# Swapping residues in an antibody against MPT70

MPT70 is an immunogenic bacterial protein. The site considered here is mostly strands and loops, with acidic and basic side chains lying close together.

The target sequence, possibly one domain of the protein: MDNTLRGTGPFTLFAPIDKAFERLPQETKDTLWANKSKLKQVLSYHVVKGKLTADDLKDGQQIQTLEGHKFTVRRDGGTIYIDKAVLKVSNIPCSNGELHVLEDVIMPPLAK

The starting binder, an antibody Fv with heavy and light chains: VH: EVQLVESGGGLVQPGGSLRLSCAASGFTFSDYRMHWVRQAPGKGLEWVGLIYLKKGTAIYDPKFQDRATISADNSKNTAYLQMNSLRAEDTAVYYCARTSAMSLKYWGQGTLVTVSS VL: DIQMTQSPSSLSASVGDRVTITCRASRDIRGYLNWYQQKPGKAPKVLIYYADRLQEGVPSRFSGSGSGTDYTLTISSLQPEDFATYYCLQSINNLWTFGQGTKVEIK

Predicted starting complex, target first:
């Protein structure tokens, strides 16, 4: 993860709150703790190359993640969703990009 | 209070055209997507398409792609479904619906279109 | 192009029965699955969104479960007002698809 973020930034990170990890089904948590490759895959799904502000996140847009799959942005009134996750706090600037806070963990899709 | 009201239904001859209206109130219209869903008598629900109200871009089920046009007038808070080359199987109640959390939470009462000679 | 198949197409049940309706998608829909109830002459009403989240105002006897391609709506103790037709809807992408519906009838 950190080697990727030391690349040619900028990056945008969609960081779940701590409670989002606690709410994951126990079976899912057990799988992630047992499989570091799967954990890295899930974490990489939360990272996008480039600097994306909340205004850059358009309704219906599909955005490719460092994991390789795309997540879908939806806007519903004033609320922004990344896949199923509500974007709680947006536009936190970082030295190497942008940070947004998600209510839930987002999971990459199953294999094609 | 979110309200959706469909209108423009009625009797149409085969081969004819009809434009249905969906008047909306109680929300910032352009911030949402509007969907059209129909239901033939005694049959199930059938998704026709949607419009992204901010951009004006519409997406259709391929079944309707060549005969349907979904549009909107944001100054009137109104979405439209234009159907051309109508056939008997297009007889249905047509609903508009607005999303919430990727579900169709708000529905109108529907407007009946009857295609008959 | 995602196909949705509901099972069963209809069922008969008595008040107090536990009712289970299933919906199968032709590919992974990642929990983007809604359940709707429709009574004759009325517009559909959303019961469950995101596969397992109960819509505000919907009684707790309704629940949803499932993942991947297989999803289930359960009514834990059927009430007289629950005799209706139920539909699933997948909403993972730009092309949304209803299942064909399940009619729940009084026995």
């Amino acid at each position: 993860m950190d080697n990727t973020l030391r690349g040619t930034g900028p990056f945008t990170l969609f960081a779940p709150i701590d409670k989002a990890f606690e709410r994951l089904p126990q079976e899912t948590k057990d799988t992630l703790w047992a499989n570091k490759s799967k954990l890295k895959q899930v974490l990489s799904y939360h990272v996008v190359k480039g600097k994306l502000t909340a205004d850059d996140l358009k309704d219906g847009q599909q955005i490719q993640t460092l994991e390789g799959h795309k997540f879908t942005v939806r806007r519903d009134g004033g609320t922004i969703y990344i896949d199923k996750a509500v974007l709680k706090v947006s536009n936190i600037p970082c030295s190497n990009g942008e940070l947004h806070v998600l209510e839930d963990v987002i999971m990459p899709p199953l294999a094609k | 209070e979110v309200q959706l009201v469909e209108s423009g239904g009625g009797l149409v001859q085969p081969g004819g055209s009809l434009r249905l209206s969906c008047a909306a109130s109680g929300f910032t219209f352009s911030d949402y997507r509007m969907h059209w869903v129909r239901q033939a008598p005694g049959k199930g629900l059938e998704w026709v398409g949607l419009i992204y109200l901010k951009k004006g871009t519409a997406i259709y089920d391929p079944k309707f792609q060549d005969r349907a046009t979904i549009s909107a007038d944001n100054s009137k808070n109104t979405a439209y479904l234009q159907m051309n080359s109508l056939r008997a199987e297009d007889t249905a109640v047509y609903y508009c619906a607005r999303t919430s959390a990727m579900s169709l939470k708000y529905w109108g009462q529907g407007t009946l279109v009857t295609v008959s000679s | 192009d995602i196909q949705m198949t509901q099972s069963p197409s209809s069922l008969s049940a008595s008040v107090g029965d536990r009712v289970t309706i299933t919906c199968r998608a032709s590919r992974d829909i990642r929990g983007y699955l809604n359940w709707y109830q429709q009574k004759p002459g009325k517009a559909p009403k959303v019961l469950i969104y995101y596969a397992d989240r109960l819509q505000e105002g919907v009684p707790s006897r309704f629940s949803g479960s499932g993942s991947g391609t297989d999803y289930t709506l359960t009514i834990s103790s059927l009430q007289p007002e629950d005799f209706a037709t139920y539909y699933c809807l997948q909403s993972i992408n730009n092309l949304w698809t209803f299942g064909q519906g399940t009619k729940v009838e009084i026995k």

Residues are numbered sequentially along each chain, without an antibody numbering scheme. All structures and binding effects here are computed rather than measured, so they may be mistaken. Each step builds on the best design so far and is compared with it.

## 1. What happens with heavy R33Y + light Y32F?

The pair is predicted to impair binding. Heavy R33 starts in a salt bridge with target D59, while light Y32 rests against target D83 and K84 and hydrogen-bonds to the K84 backbone. The swaps remove a charge and a hydroxyl, but the variant has no reliable pose to show which matters.

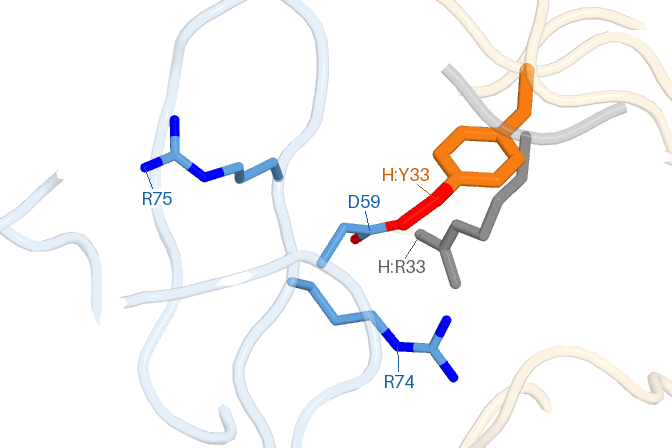
Heavy R33Y near target D59, R74 and R75, with the old side chain gray, the new one orange and the target's residues blue. The close-ups each come from a single predicted structure, whose polar contacts are dashed; a bond that most other predictions lack is treated as absent in the text.

## 2. What does heavy Y32S do?

Computed binding stays about level. The tyrosine, in CDR-H1, lies against target D76 and G77, whereas serine only grazes D76. Heavy R33 gains a hydrogen bond to the target R75 backbone, which may offset the lost ring. The starting design stays.

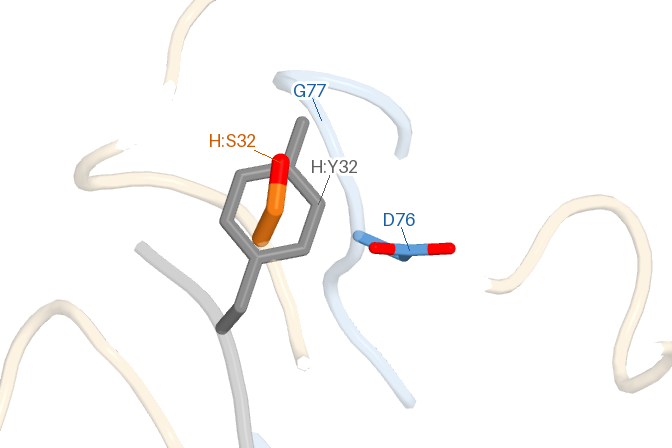
Heavy Y32S beside target D76 and G77.

## 3. How does light Y32R fare?

This swap is expected to hurt, and leaves the pose uncertain. Arginine could in principle pair with target D83, but it also brings positive charge toward target K84. An uncharged side chain probably suits this mixed patch better.

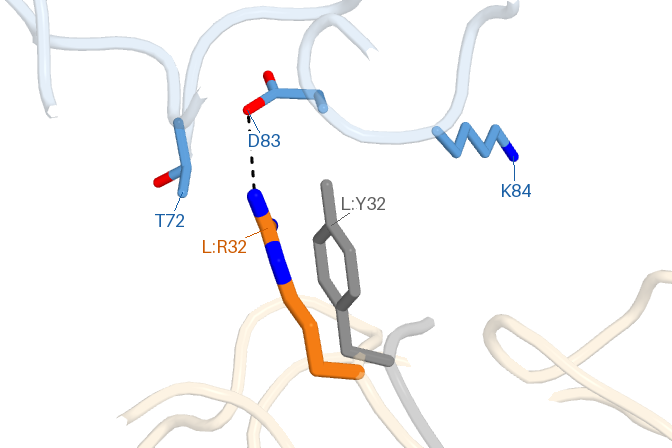
Light Y32R with target T72, D83 and K84.

## 4. What about heavy R33Q?

The prediction hardly moves. Glutamine replaces the salt bridge to target D59 with hydrogen bonds to D59 and the target R75 backbone. It also removes a positive charge near target R74, so the bridge may have come with a cost. Other contacts shift in both directions, and the swap is not kept.

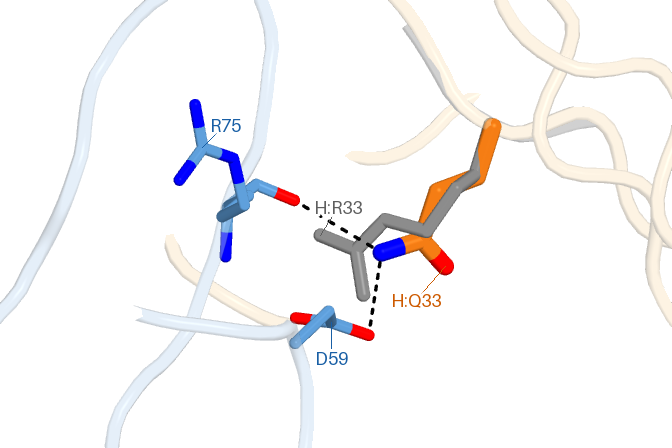
Heavy R33Q near target D59 and R75, with the old binder laid onto the new pose.

## 5. What follows from light D28M + R53L?

Computed binding goes down sharply. Light D28 only brushes target L110, while light R53, in CDR-L2, forms a salt bridge with target D104. Both charges give way to hydrophobic side chains, but with no dependable pose the cause stays open.

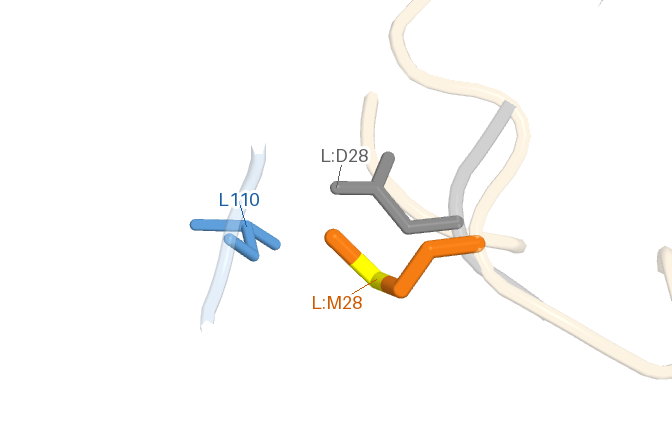
Light D28M near target L110, with the variant laid onto the earlier design's pose.

## 6. Where does heavy R33H + light Y32L land?

It scores roughly even with the starting design, which stays. Like glutamine, histidine hydrogen-bonds to target D59 and the R75 backbone. Leucine gives up the tyrosine's contacts with target D83 and K84 and just skims R74. Either both swaps are tolerated or their effects cancel.

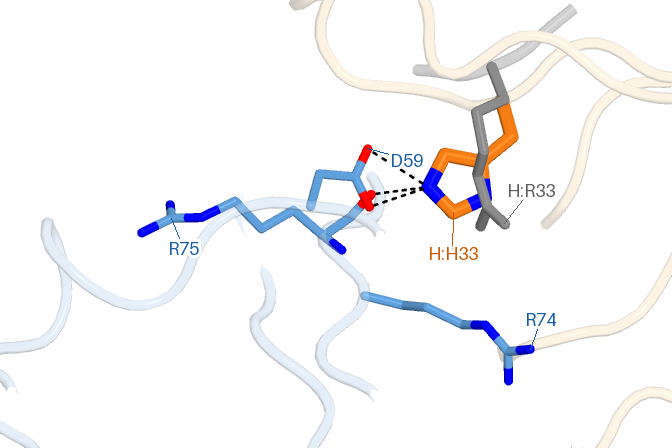
Heavy R33H with target D59, R74 and R75.

## 7. What comes of heavy Y32R + R98G?

Together they are expected to hurt, and no clear pose emerges. Heavy Y32 loses the ring that meets target D76 and G77, though step 2 tolerated that loss. Heavy R98 has no steady target contact, but glycine there might loosen the base of CDR-H3. The two effects cannot be separated.

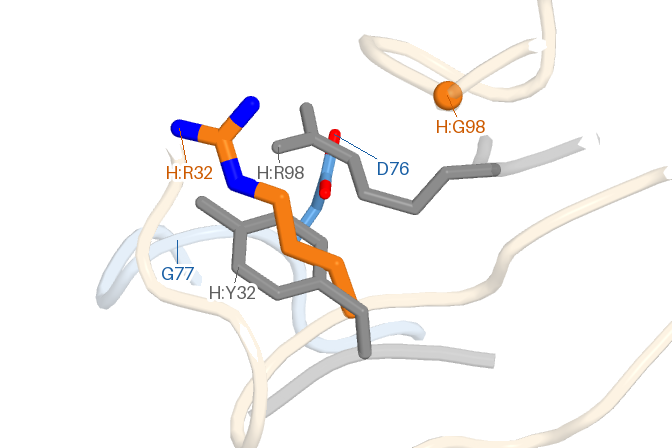
Heavy Y32R + R98G with target D76 and G77.

## 8. How about light D28S + R30H?

The variant scores below the best design so far. In CDR-L1, D28 has little contact, but R30 forms a salt bridge with target D83, hydrogen-bonds to the M107 backbone and leans on P109. Histidine is shorter and mostly neutral, making it the likelier culprit, although the pose is unresolved and the swaps came together.

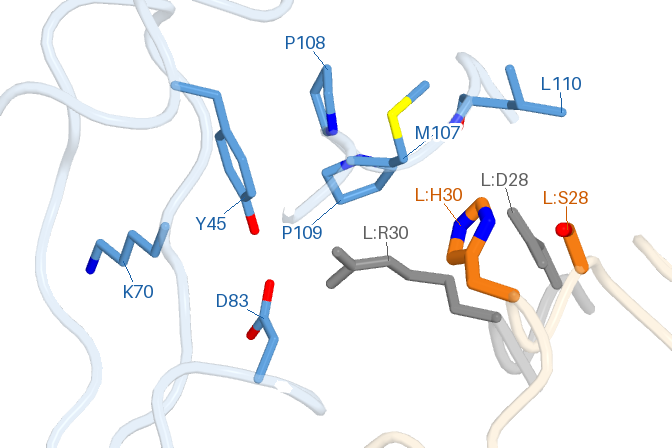
Light R30H + D28S near target residues including D83, M107, P109 and L110.

## 9. What is the effect of heavy D31N + S100R?

Predicted binding is essentially unchanged, so neither is kept. Heavy D31 lay against target G77, and N31 makes a backbone-to-backbone hydrogen bond with it. Heavy R100 only grazes target D76, as serine did, so its charge finds no firm partner. Heavy A101 loses its backbone hydrogen bond to D76.

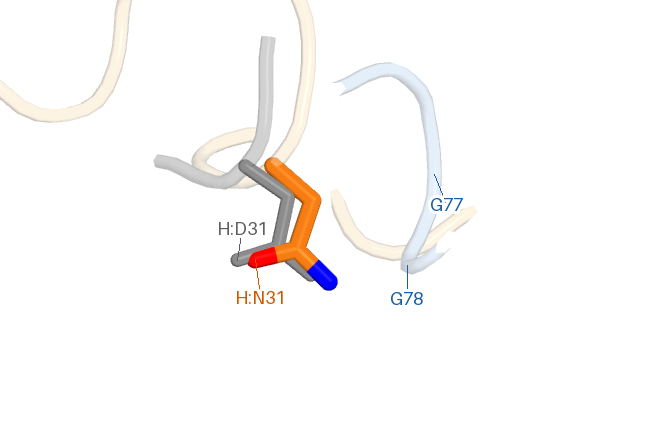
Heavy D31N beside target G77 and G78.

## 10. What happens with heavy D31T + light Y32F?

Computed binding goes up, and both swaps are carried forward. Heavy T31 keeps the contact with target G77 and adds a backbone hydrogen bond to it. Light F32 still covers target D83 and K84, without the hydroxyl's bond. Heavy A101 again loses its bond to target D76.

Removing an acid near D76 may help, though D31N did so too without a net gain. Light Y32F also appeared in step 1, so its partner swap seems to matter, and neither earns the credit alone.

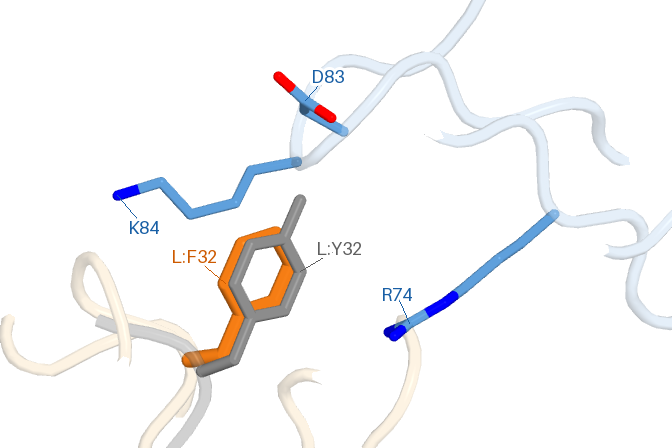
Light Y32F with target R74, D83 and K84.

## 11. What does light Y50L + R53E do?

The pair makes little predicted difference and is set aside. Leucine meets target K84 as tyrosine did, while glutamate abandons the salt bridge to target D104. New bonds from heavy R33 and A101 to target D76 may compensate. The D104 bridge looks dispensable, so its loss alone is unlikely to explain step 5.

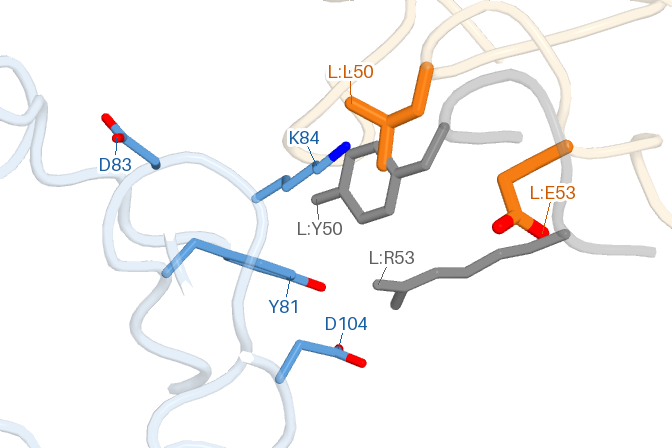
Light Y50L + R53E with target Y81, D83, K84 and D104.

## 12. How does heavy R33A + A101P fare?

This combination is predicted to improve binding and becomes the best design so far. Alanine gives up the salt bridge to target D59 and makes no steady contact. In CDR-H3, A101 scarcely reached target Y81, but proline sits against both Y81 and D76. Light N94 gains a hydrogen bond to the target G60 backbone, and light R53 loses its bridge.

Proline may fill space and stiffen the loop, while alanine removes a charge near target R74. Their separate shares are unknown.

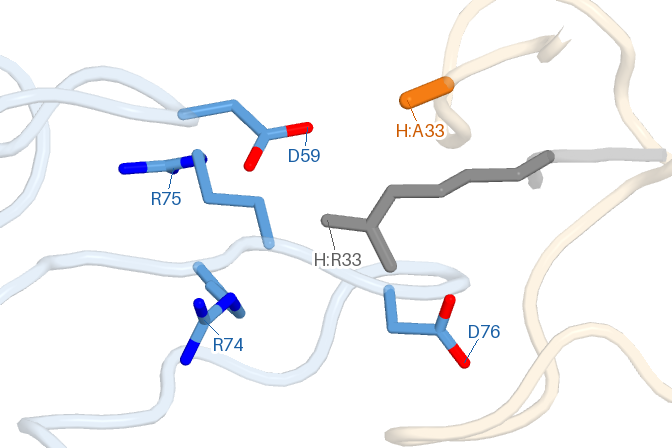
Heavy R33A with target D59, R74, R75 and D76.

## 13. What about heavy Y32W + light Y50D?

The variant scores far below the best design so far, with no trustworthy pose. Tryptophan might crowd target D76 and G77, where heavy Y32 sits. Aspartate could attract target K84, but it removes the ring that light Y50 lays against that lysine and adds charge near target D83. Either swap could be responsible.

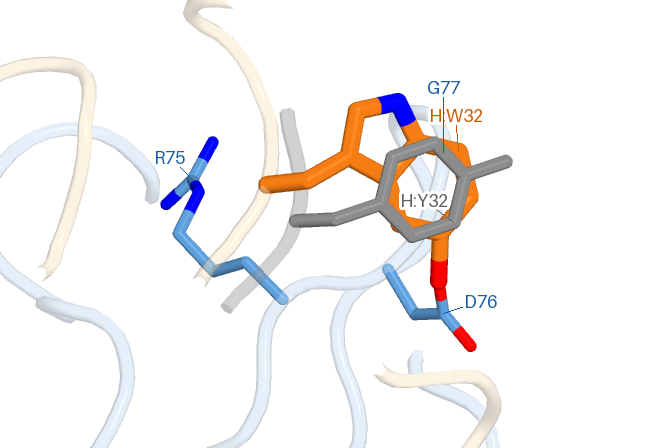
Heavy Y32W near target R75, D76 and G77.

## 14. Where does heavy S100K + light N94H land?

These swaps are expected to hurt badly. Heavy S100 has only a glancing contact with target D76, while light N94, in CDR-L3, fits against target G60 and bonds to its backbone. A histidine ring may not fit there, and arginine was tolerated at heavy 100 in step 9. That points toward N94H, but the pose is too uncertain to confirm it.

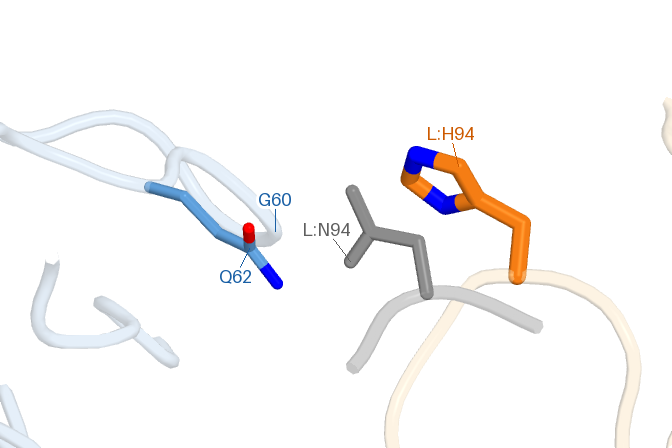
Light N94H beside target G60 and Q62.

## 15. What comes of light Y50R?

Computed binding falls steeply, and the pose becomes unreliable. Tyrosine and leucine both rested against target K84, probably using its hydrocarbon stem. Arginine would put one positive charge beside another, a plausible reason for the drop.

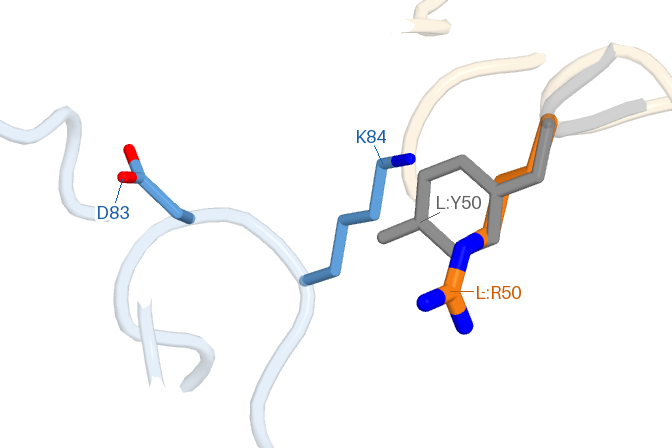
Light Y50R near target D83 and K84, with the variant laid onto the earlier design's pose.

## 16. What is the effect of heavy M102W?

The swap is predicted to improve binding greatly, and it is kept. Methionine touched only target R74. Tryptophan spreads across target T72, R74 and D83 and hydrogen-bonds to the D83 backbone. Its broad ring probably suits this strand surface, lying along the arginine while offering a hydrogen-bond donor.

Heavy Y52 and the heavy P101 backbone also engage R74, while light S91 loses its bond to it. As the only swap, M102W can take the credit.

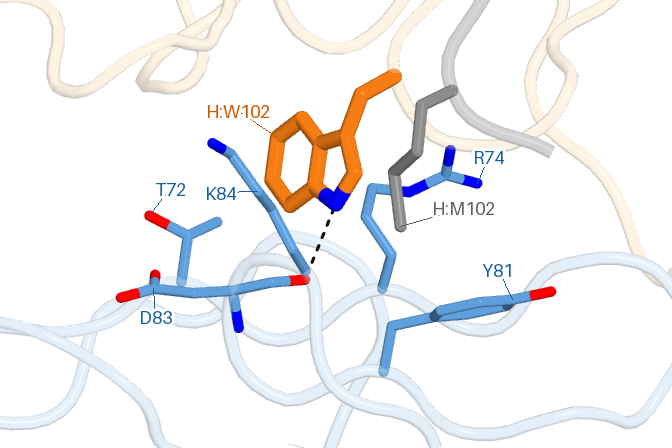
Heavy M102W with target T72, R74, Y81, D83 and K84.

## 17. What follows from heavy T31D + light I92V?

Computed binding goes down a long way, and the antibody adopts a different pose. Heavy 31 leaves target G77, and the aspartate instead forms a salt bridge with target K88, close to the like charge of E103. Light I92 only brushed target T72, and valine makes no steady contact. These local changes do not explain the move, but they show that a new salt bridge need not mean a better design.

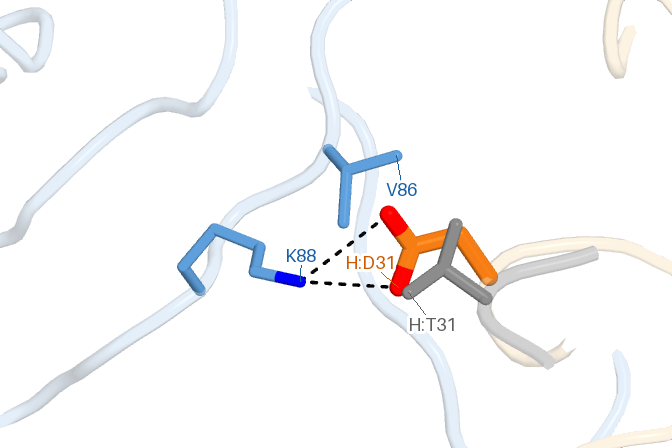
Heavy T31D near target V86 and K88, with the old binder laid onto the new pose.

## 18. How about light D28E + L95P?

The pair scores about the same as the best design so far and is not kept. Light D28 only skimmed target P109, and glutamate has no lasting contact. Neither residue at light 95 holds on to the target. Light N94 loses its bond to target G60 at little apparent cost, so losing that bond is unlikely to be the whole story in step 14.

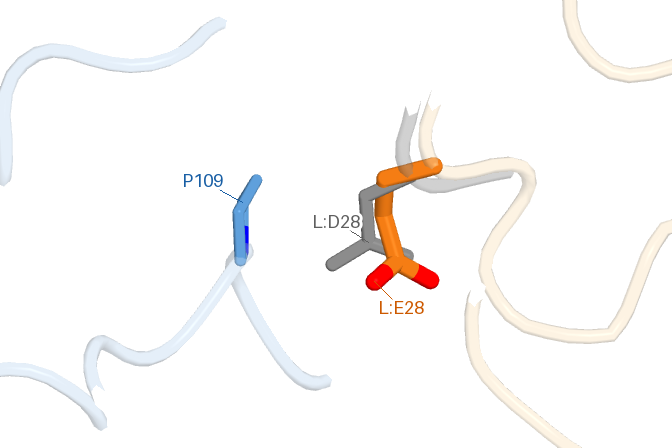
Light D28E near target P109.

## What this target wants from a binder

The overall best design comes from step 16 and carries heavy D31T + R33A + A101P + M102W and light Y32F. Its predicted binding is far better than the start's, with a confidently modelled interface.

Its sequence: VH: EVQLVESGGGLVQPGGSLRLSCAASGFTFSTYAMHWVRQAPGKGLEWVGLIYLKKGTAIYDPKFQDRATISADNSKNTAYLQMNSLRAEDTAVYYCARTSPWSLKYWGQGTLVTVSS VL: DIQMTQSPSSLSASVGDRVTITCRASRDIRGFLNWYQQKPGKAPKVLIYYADRLQEGVPSRFSGSGSGTDYTLTISSLQPEDFATYYCLQSINNLWTFGQGTKVEIK

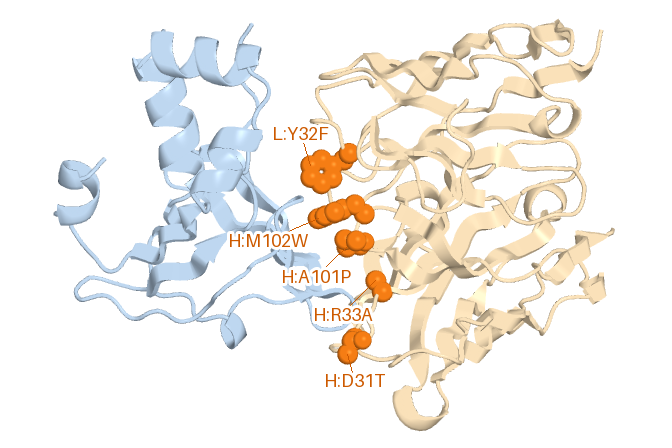
The final complex, with the target pale blue, the binder pale orange and side chains that differ from the start as orange spheres.

Most clearly, the predictions favor tryptophan at heavy 102, across target T72, R74 and D83. Beside it, heavy P101 meets target D76 and Y81, and heavy T99 hydrogen-bonds to R74 and D76. They also favor small, uncharged residues at heavy 31, against target G77, and at heavy 33, though both arrived in paired swaps. Heavy Y52 covers target D59, G60 and R74.

On the light chain, they favor keeping the long, basic R30, which reaches target Y45, D83, K84 and M107 through P109. Light 32 and 50 appear to want uncharged side chains against target K84, here phenylalanine and tyrosine.

The clearest thing to avoid is arginine at light 32 or 50. Paired swaps also suggest caution with histidine at light 30 or 94. The salt bridges to target D59 and D104 look expendable, and the predictions lean toward close, uncharged contacts around R74 and K84.